The target is a bacterial VapC family toxin of a type II toxin-antitoxin system.

Target sequence: MIVLDASAAIDYLVDGGERGDWVRERLPRGAGLAAPHVIDLEVVSGLRRLLACADVTRRQAENGLTDFGELHLTRYPMTIFLDRIWRLRTMLTPYDAAYVALGEALGSPLLTTDARLQAHGHRAAIVAFPG

Starting nanobody, numbered sequentially along the chain: QVQLQESGGGLVQAGGSLRLSCAASGRTSSLHAMGWFRQAPGKEREFVTAIALEDGETNYADSVKGRFTISRDNAKNTAYLQMNSLKPEDTAVYYCAGYASDGDTYPKRKRYWGQGTQVTVSS

The two are predicted to dock like this:
């Protein structure tokens, strides 16, 4: 079981370089991906932002969204984690804290391409792209 | 392996207009879009606008919508930025950006930058 954050999902979906390759090499085969439900909106928002700045083409963004829909991803509601998210508020945004809280609860590593999530003060194992 | 050259910057009074050009050379067939960023003194470089070269779809930062218009001439590998109703807040170095990628799935993406051209809007 691996918790997938939005940065890693986006790089998995639309990056053919080192970041995307790094994520694709670490995804489990078959079942075993987890995320907060909010990942759906974060992925759409990230693809929209990349398209608006011309970092991807429309076809690339649309292919990415299709591929995201095909991921075997177990989504979790965040209501039962609100107290933990709140306690992390001094170190992490609520969006980042949601992924960390899920990783703590599942005893599962959090896969990210955003190294800032390696902050102290939580118990989630962070697997971050070393760039 | 794409070179970008801006031209057309200068000094203009508030309310005035300028037209910037950006000529692309080299392996331009890999470009899917061209655009403009700007950087004011002491600030980060920010997106201004981009145009998709295949279908001409445009996007603009909110701060320039209605005043700036991007266009392209694919035969000349050139993008243009028409800047109207200029404000002192538009003062910045304007950088042309070129966007390349190598496919529709898991693309290897690359961005090219020009040298920049100064635009100064006096009050």
């Amino acid at each position: 079981m691996i918790v997938l954050d939005a940065s890693a999902a986006i790089d998995y979906l639309v990056d053919g370089g080192e970041r995307g390759d790094w994520v694709r090499e670490r995804l489990p085969r078959g079942a075993g991906l987890a995320a907060p439900h909010v990942i759906d909106l974060e992925v759409v928002s990230g693809l929209r932002r990349l398209l608006a700045c011309a970092d991807v083409t429309r076809r690339q963004a649309e292919n990415g969204l299709t591929d995201f829909g095909e991921l075997h991803l177990t989504r979790y509601p965040m209501t039962i984690f609100l107290d933990r998210i709140w306690r992390l508020r001094t170190m992490l945004t609520p969006y980042d804290a949601a992924y960390v809280a899920l990783g703590e609860a599942l005893g599962s590593p959090l896969l990210t391409t955003d190294a800032r999530l390696q902050a102290h003060g939580h118990r989630a194992a962070i697997v971050a792209f070393p760039g | 392996q794409v070179q970008l050259q801006e031209s057309g910057g200068g000094l203009v009074q508030a309310g005035g207009s300028l037209r910037l050009s950006c000529a692309a050379s080299g392996r331009t067939s890999s470009l899917h879009a061209m655009g403009w960023f700007r950087q004011a003194p002491g600030k980060e470089r920010e997106f201004v606008t981009a145009i998709a070269l295949e279908d001409g779809e445009t996007n603009y930062a909110d701060s320039v919508k209605g005043r700036f218009t991007i266009s392209r001439d694919n035969a000349k590998n050139t993008a243009y930025l028409q800047m109207n109703s200029l404000k002192p807040e538009d003062t910045a170095v304007y950088y042309c950006a070129g966007y390349a990628s190598d496919g529709d799935t898991y693309p290897k993406r690359k961005r090219y930058w020009g040298q920049g051209t100064q635009v100064t809007v006096s009050s």

All structures and binding effects described here are model predictions, and experiments might show otherwise.

The first step, Y99L in CDR3, is predicted to diminish binding sharply relative to the starting design, which remains the reference. Binder Tyr99 hydrogen-bonds to the backbone of target Cys53 and rests against Ala54. With leucine the complex cannot be modelled reliably, so the loss cannot be traced to a particular contact.

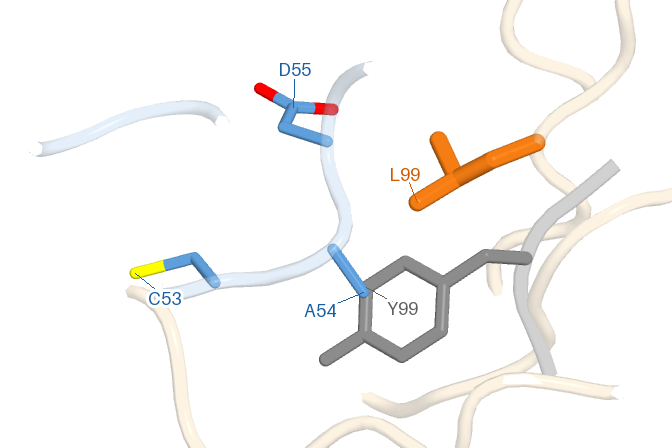
Y99L beside target Cys53, Ala54 and Asp55, with the old side chain gray, the new one orange and target residues blue. In every panel, a dashed line is a polar contact in that particular model; the discussion ignores those that don't recur across predictions.

R109Y, also in CDR3, is strongly disfavored by the calculation and is discarded. The arginine forms a salt bridge with target Asp15, hydrogen-bonds to the Val14 backbone and lies against Val56. The variant has no dependable pose, but a rigid, neutral ring is probably a poor substitute for a flexible cation among these partners.

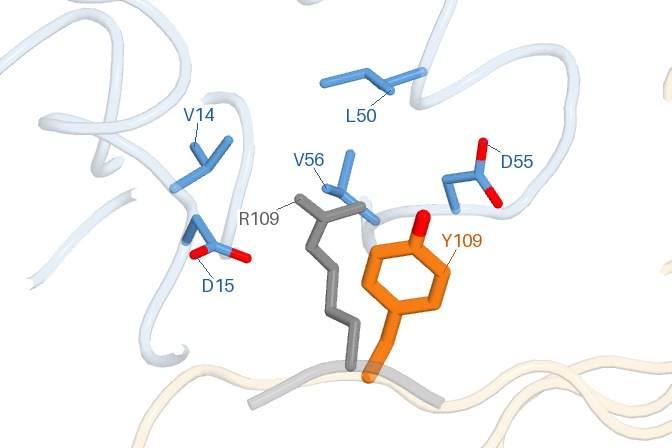
R109Y overlaid on the reference pose, with target Val14, Asp15 and Val56.

With Y99F, predicted affinity increases, and the variant becomes the reference. Phenylalanine keeps the contact with target Ala54 but lacks the hydroxyl that bonded to the Cys53 backbone. The salt bridge from binder Glu54 to target Arg59 also disappears. The contacts alone do not explain the gain, although a partly buried hydroxyl may cost more to desolvate than its hydrogen bond returns.

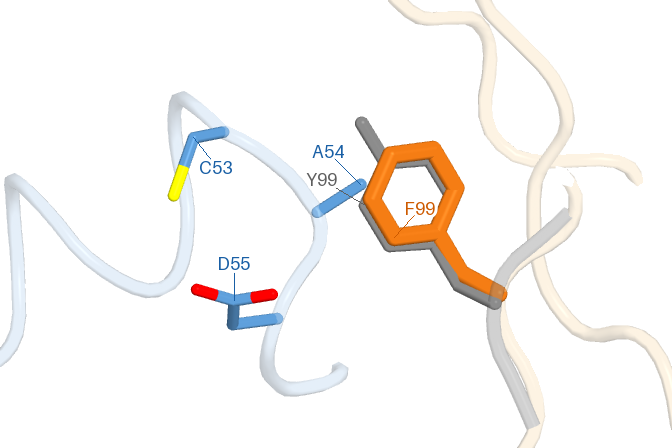
Y99F with target Cys53, Ala54 and Asp55.

R109M gives a much poorer predicted binder and is not kept. In the reference, Arg109 pairs with target Asp15 and leans on Val56, whereas the variant cannot be placed with confidence. Methionine offers a long, flexible chain without the charged tip, which suggests that nonpolar contact alone is insufficient here.

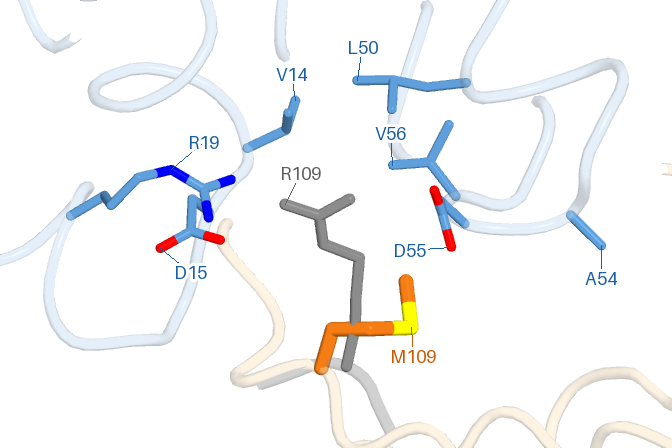
R109M among target residues including Val14, Asp15 and Val56.

The CDR3 substitution T105N is favored by the calculation and is carried forward. Threonine only grazes target Asn63 and Asp67, while asparagine hydrogen-bonds to Asn63, plausibly helped by the longer reach of its amide. The salt bridge between binder Glu54 and target Arg59 also returns, so the benefit may not be wholly local.

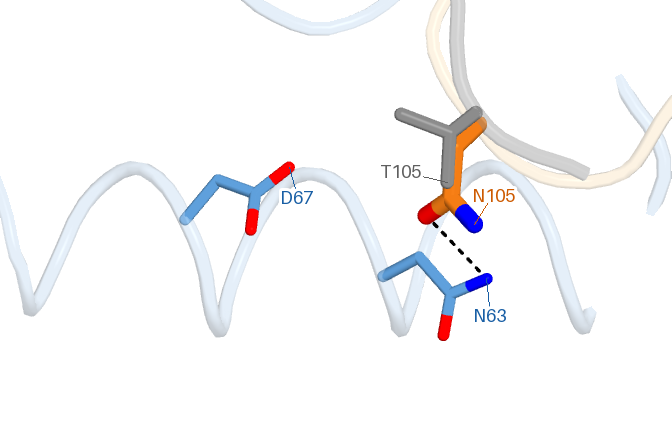
T105N with target Asn63 and Asp67.

In CDR1, H32K causes a large decrease in predicted affinity, and histidine stays. Binder His32 hydrogen-bonds to the backbone of target Ala54 and sits against Thr57. No reliable complex emerges with lysine, which can donate hydrogen bonds but probably cannot reproduce the geometry of the compact ring.

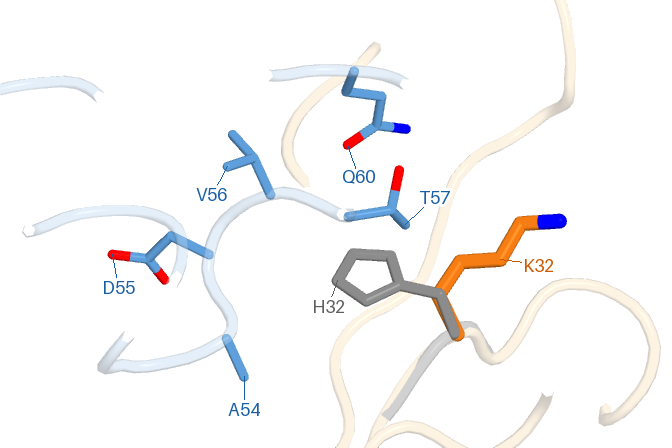
H32K overlaid on the reference pose, with target Ala54, Val56 and Thr57.

K108N in CDR3 is predicted to diminish binding and is dropped. Lysine lies against target Gly16, while the shorter asparagine only brushes Gly16 and Gly17. Elsewhere, binder Glu54 loses its salt bridge to target Arg59, binder Asn105 its hydrogen bond to Asn63, and binder Tyr106 its contact with Leu13. The long lysine chain may therefore help to seat the whole loop.

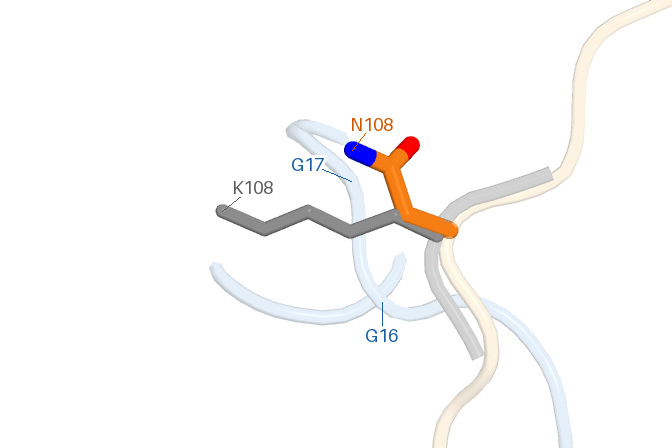
K108N next to target Gly16 and Gly17.

Predicted affinity decreases with D104R, a charge reversal in CDR3, leaving the reference unchanged. Binder Asp104 lies along target Arg59 and forms a salt bridge with it, while its backbone hydrogen-bonds to Asn63. Arginine keeps only a marginal contact with target Gln60, and the bridge from binder Glu54 to Arg59 is lost too. Replacing a complementary charge with a like one is the probable cause.

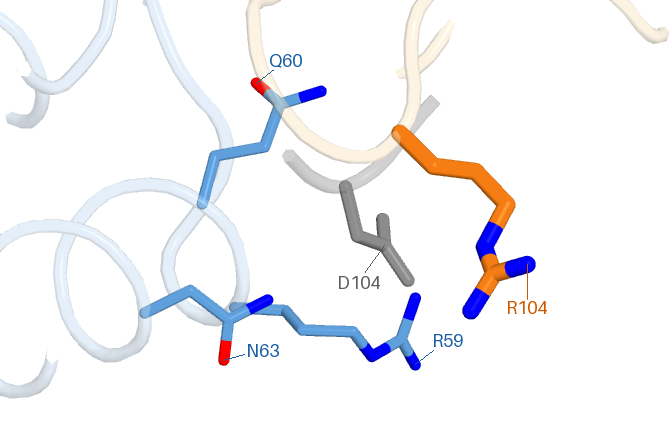
D104R with target Arg59, Gln60 and Asn63.

The calculation strongly disfavors H32Y, which is set aside. Tyrosine gives no trustworthy pose to compare with the histidine contacts at target Ala54 and Thr57. Since both lysine and tyrosine are longer than histidine, the site may require a small side chain that presents its polar group at just the distance of the target backbone.

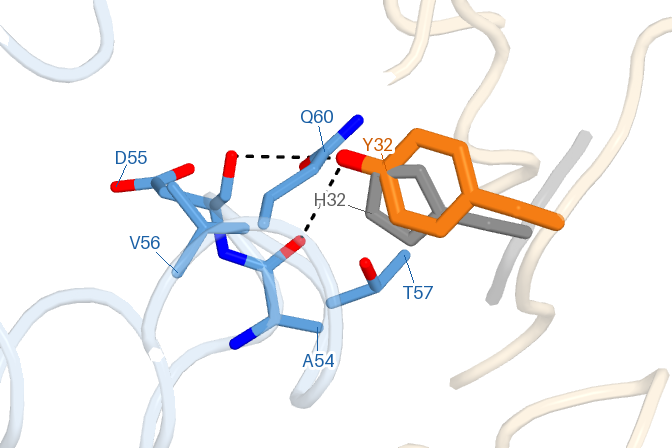
H32Y near target Ala54, Thr57 and Gln60.

Y106G in CDR3 makes a far poorer predicted binder and is rejected. The reference tyrosine rests on target Leu13, and the binding mode of the variant is uncertain. Glycine removes the side chain and adds backbone flexibility, either of which could unsettle this part of the loop.

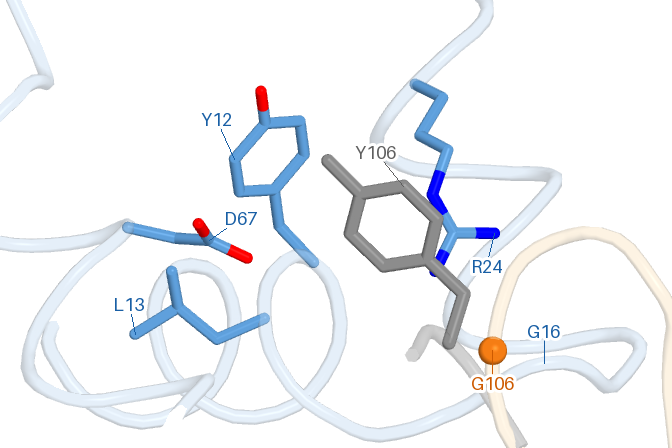
Y106G with target residues including Leu13, Arg24 and Asp67.

R109T is predicted to diminish binding greatly, so arginine is retained. Threonine touches target Asp55 and hydrogen-bonds to its backbone, but gives up the Asp15 salt bridge, the Val14 backbone bond and the Val56 contact. Binder Asn105 also loses its bond to target Asn63. Taken with tyrosine and methionine, this suggests that the position depends on arginine's combination of reach, charge and hydrogen-bond donors.

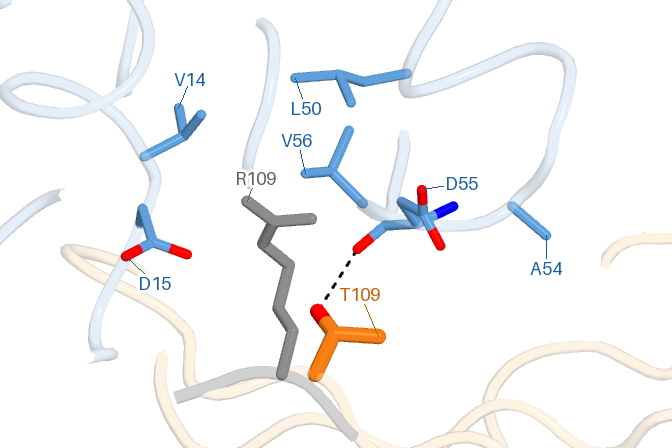
R109T with target Val14, Asp15, Asp55 and Val56.

With P107L in CDR3, predicted affinity decreases steeply, and the reference stands. Proline nestles against target Val14 and Gln60, and its backbone hydrogen-bonds to that of Gly16. The leucine variant has no well-defined placement. By restricting the backbone, proline probably holds a loop shape that a larger, more flexible hydrophobic residue does not.

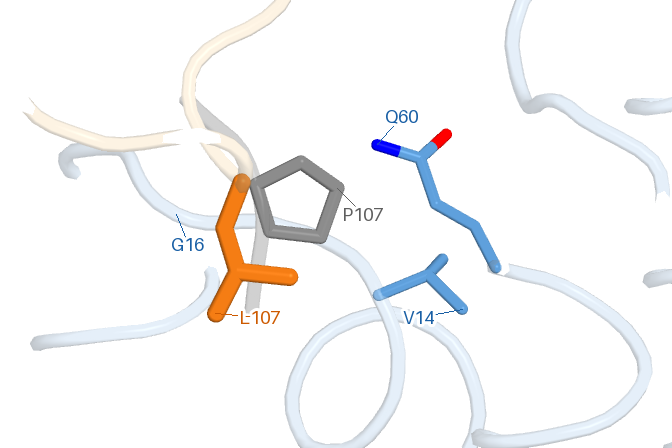
P107L with target Val14, Gly16 and Gln60.

Y106K is predicted to boost binding and enters the reference. In place of the tyrosine contact with target Leu13, lysine forms a salt bridge with Asp67, runs alongside Arg24 and makes a main-chain hydrogen bond to the Gly16 backbone. Its methylene chain can provide packing while its amine reaches the acid. Read beside the glycine result, this suggests that the position needs a substantial side chain, though not an aromatic one.

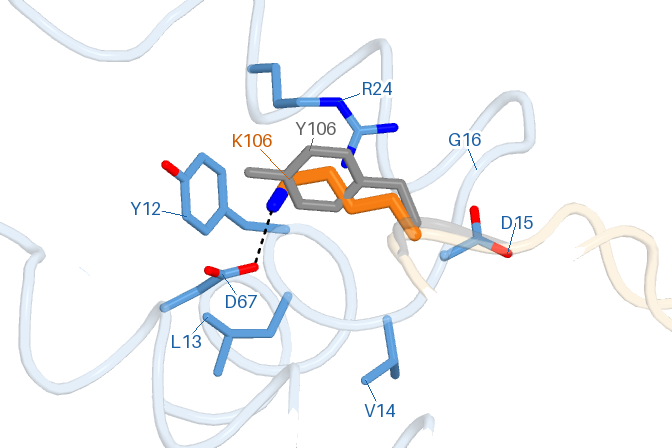
Y106K among target residues including Leu13, Gly16, Arg24 and Asp67.

A52F in CDR2 yields a better predicted binder, which becomes the reference. Alanine makes no persistent contact, whereas phenylalanine reaches target Leu51 and Ala54, apparently covering an unused nonpolar patch. Binder Asn59 also gains hydrogen bonds to the backbone of target Leu51 and Ala52. Together these gains seem to outweigh the loss of the salt bridge between binder Asp55 and target Arg58.

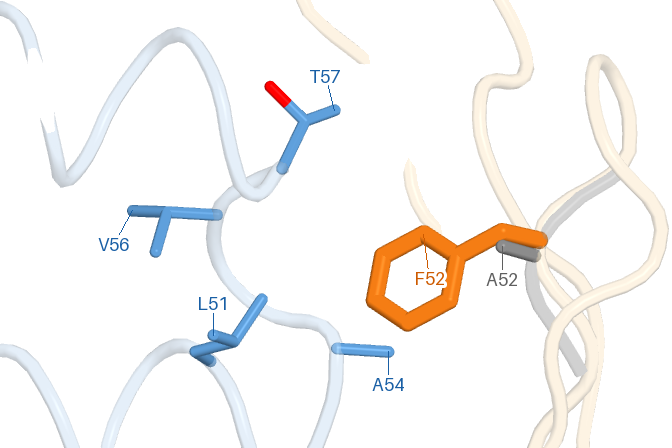
Binder substitution A52F with target Leu51, Ala54, Val56 and Thr57.

The nearby CDR2 substitution E57Y is disfavored by the calculation and is not adopted. Glutamate only skims target Arg58, and tyrosine finds no lasting partner. Binder Asn59 loses its bond to the target Leu51 backbone, and binder Asn105 loses both its bond and its packing with target Asn63. The effect may be indirect, arising from a shifted pose or weaker long-range attraction to Arg58.

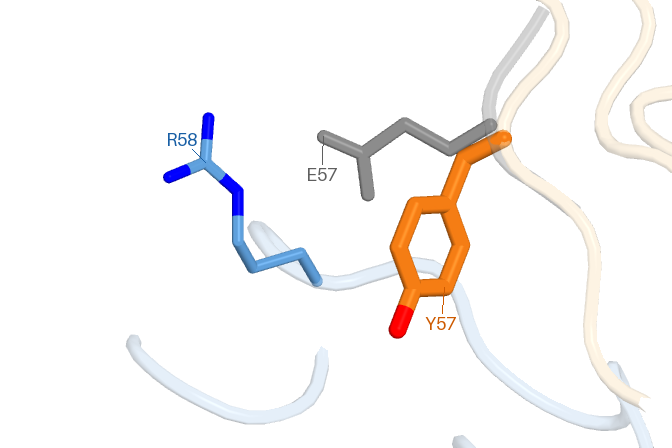
E57Y beside target Arg58.

Predicted affinity decreases markedly with F52L, so phenylalanine remains. The ring spans target Leu51 and Ala54, while leucine gives no credible model of the complex. Hydrophobicity alone appears insufficient, and the flat ring may matter. Lost packing is an incomplete explanation, however, because earlier designs dock with only alanine here.

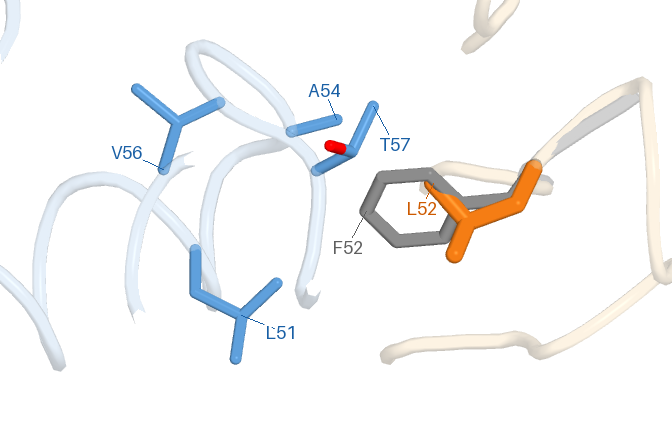
F52L overlaid on the reference pose, with target Leu51 and Ala54.

The reversion N105T leaves predicted affinity about the same, and the reference keeps asparagine. Threonine loses the packing against target Asn63 but now makes the hydrogen bond to it, which it did not in the earlier background. That bond may matter more than which small polar residue supplies it.

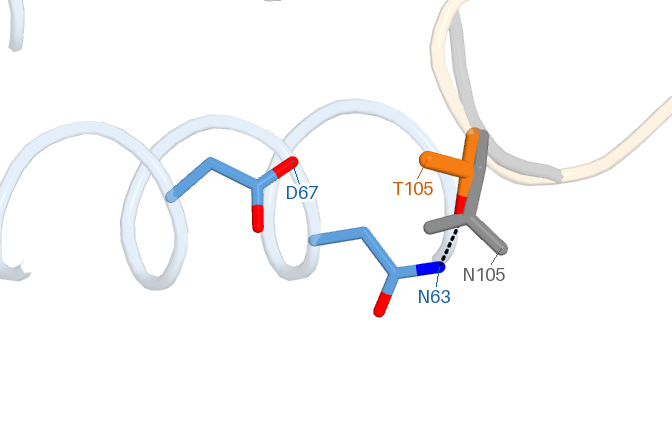
N105T with target Asn63 and Asp67.

F99L is neither clearly favored nor disfavored by the calculation, and phenylalanine is kept. Both side chains rest against target Ala54. Leucine at this position carried a heavy penalty in the first step, so its effect depends on the background. Contacts acquired since then may stabilize the complex enough to make the ring dispensable.

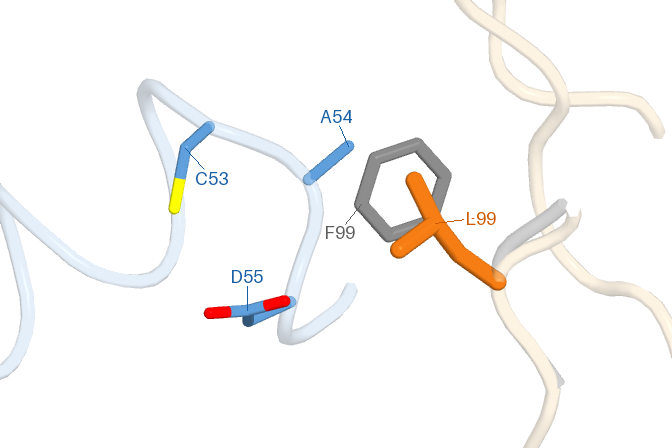
F99L with target Cys53, Ala54 and Asp55.

The best design overall is A52F+Y99F+T105N+Y106K. It is a far better predicted binder than the starting nanobody, and its interface is modelled with confidence.

Final sequence: QVQLQESGGGLVQAGGSLRLSCAASGRTSSLHAMGWFRQAPGKEREFVTAIFLEDGETNYADSVKGRFTISRDNAKNTAYLQMNSLKPEDTAVYYCAGFASDGDNKPKRKRYWGQGTQVTVSS

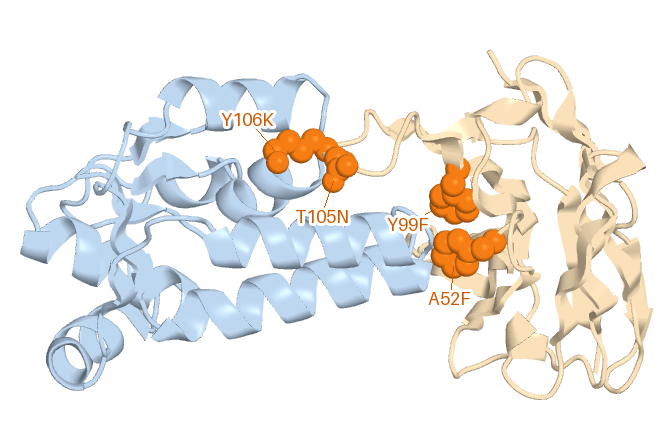
The final complex, with the target pale blue, the binder pale orange and side chains that differ from the start as orange spheres.

The predictions favor a binder whose CDR3 bridges the target's Val14 to Gly16 segment and the helix bearing Arg59, Gln60, Asn63 and Asp67. On the binder, this calls for an acid at position 104 facing Arg59, a lysine at 106 reaching Asp67, and a small polar residue at 105 bonding to Asn63. Binder Pro107 and Lys108 seat the loop at target Gly16. Binder Arg109 is strongly preferred beside target Val14 and Val56, even though its Asp15 salt bridge is absent from the final model. Binder Ser101 and Gly103 bond to target Gln60, and binder Arg111 pairs with target Asp55, but these positions are untested.

Along the target stretch from Leu51 to Thr57, the predictions favor nonpolar packing combined with hydrogen bonds to the backbone. The binder supplies these through histidine at 32, phenylalanine at 52 and a hydrophobic residue at 99, where phenylalanine is the safer choice, supported by the untested Phe47 and Asn59. The changes to avoid in the binder are longer residues at 32, neutral replacements for Arg109, a positive charge at 104, glycine at 106, leucine at 52 or 107, asparagine at 108 and tyrosine in place of the peripheral Glu57.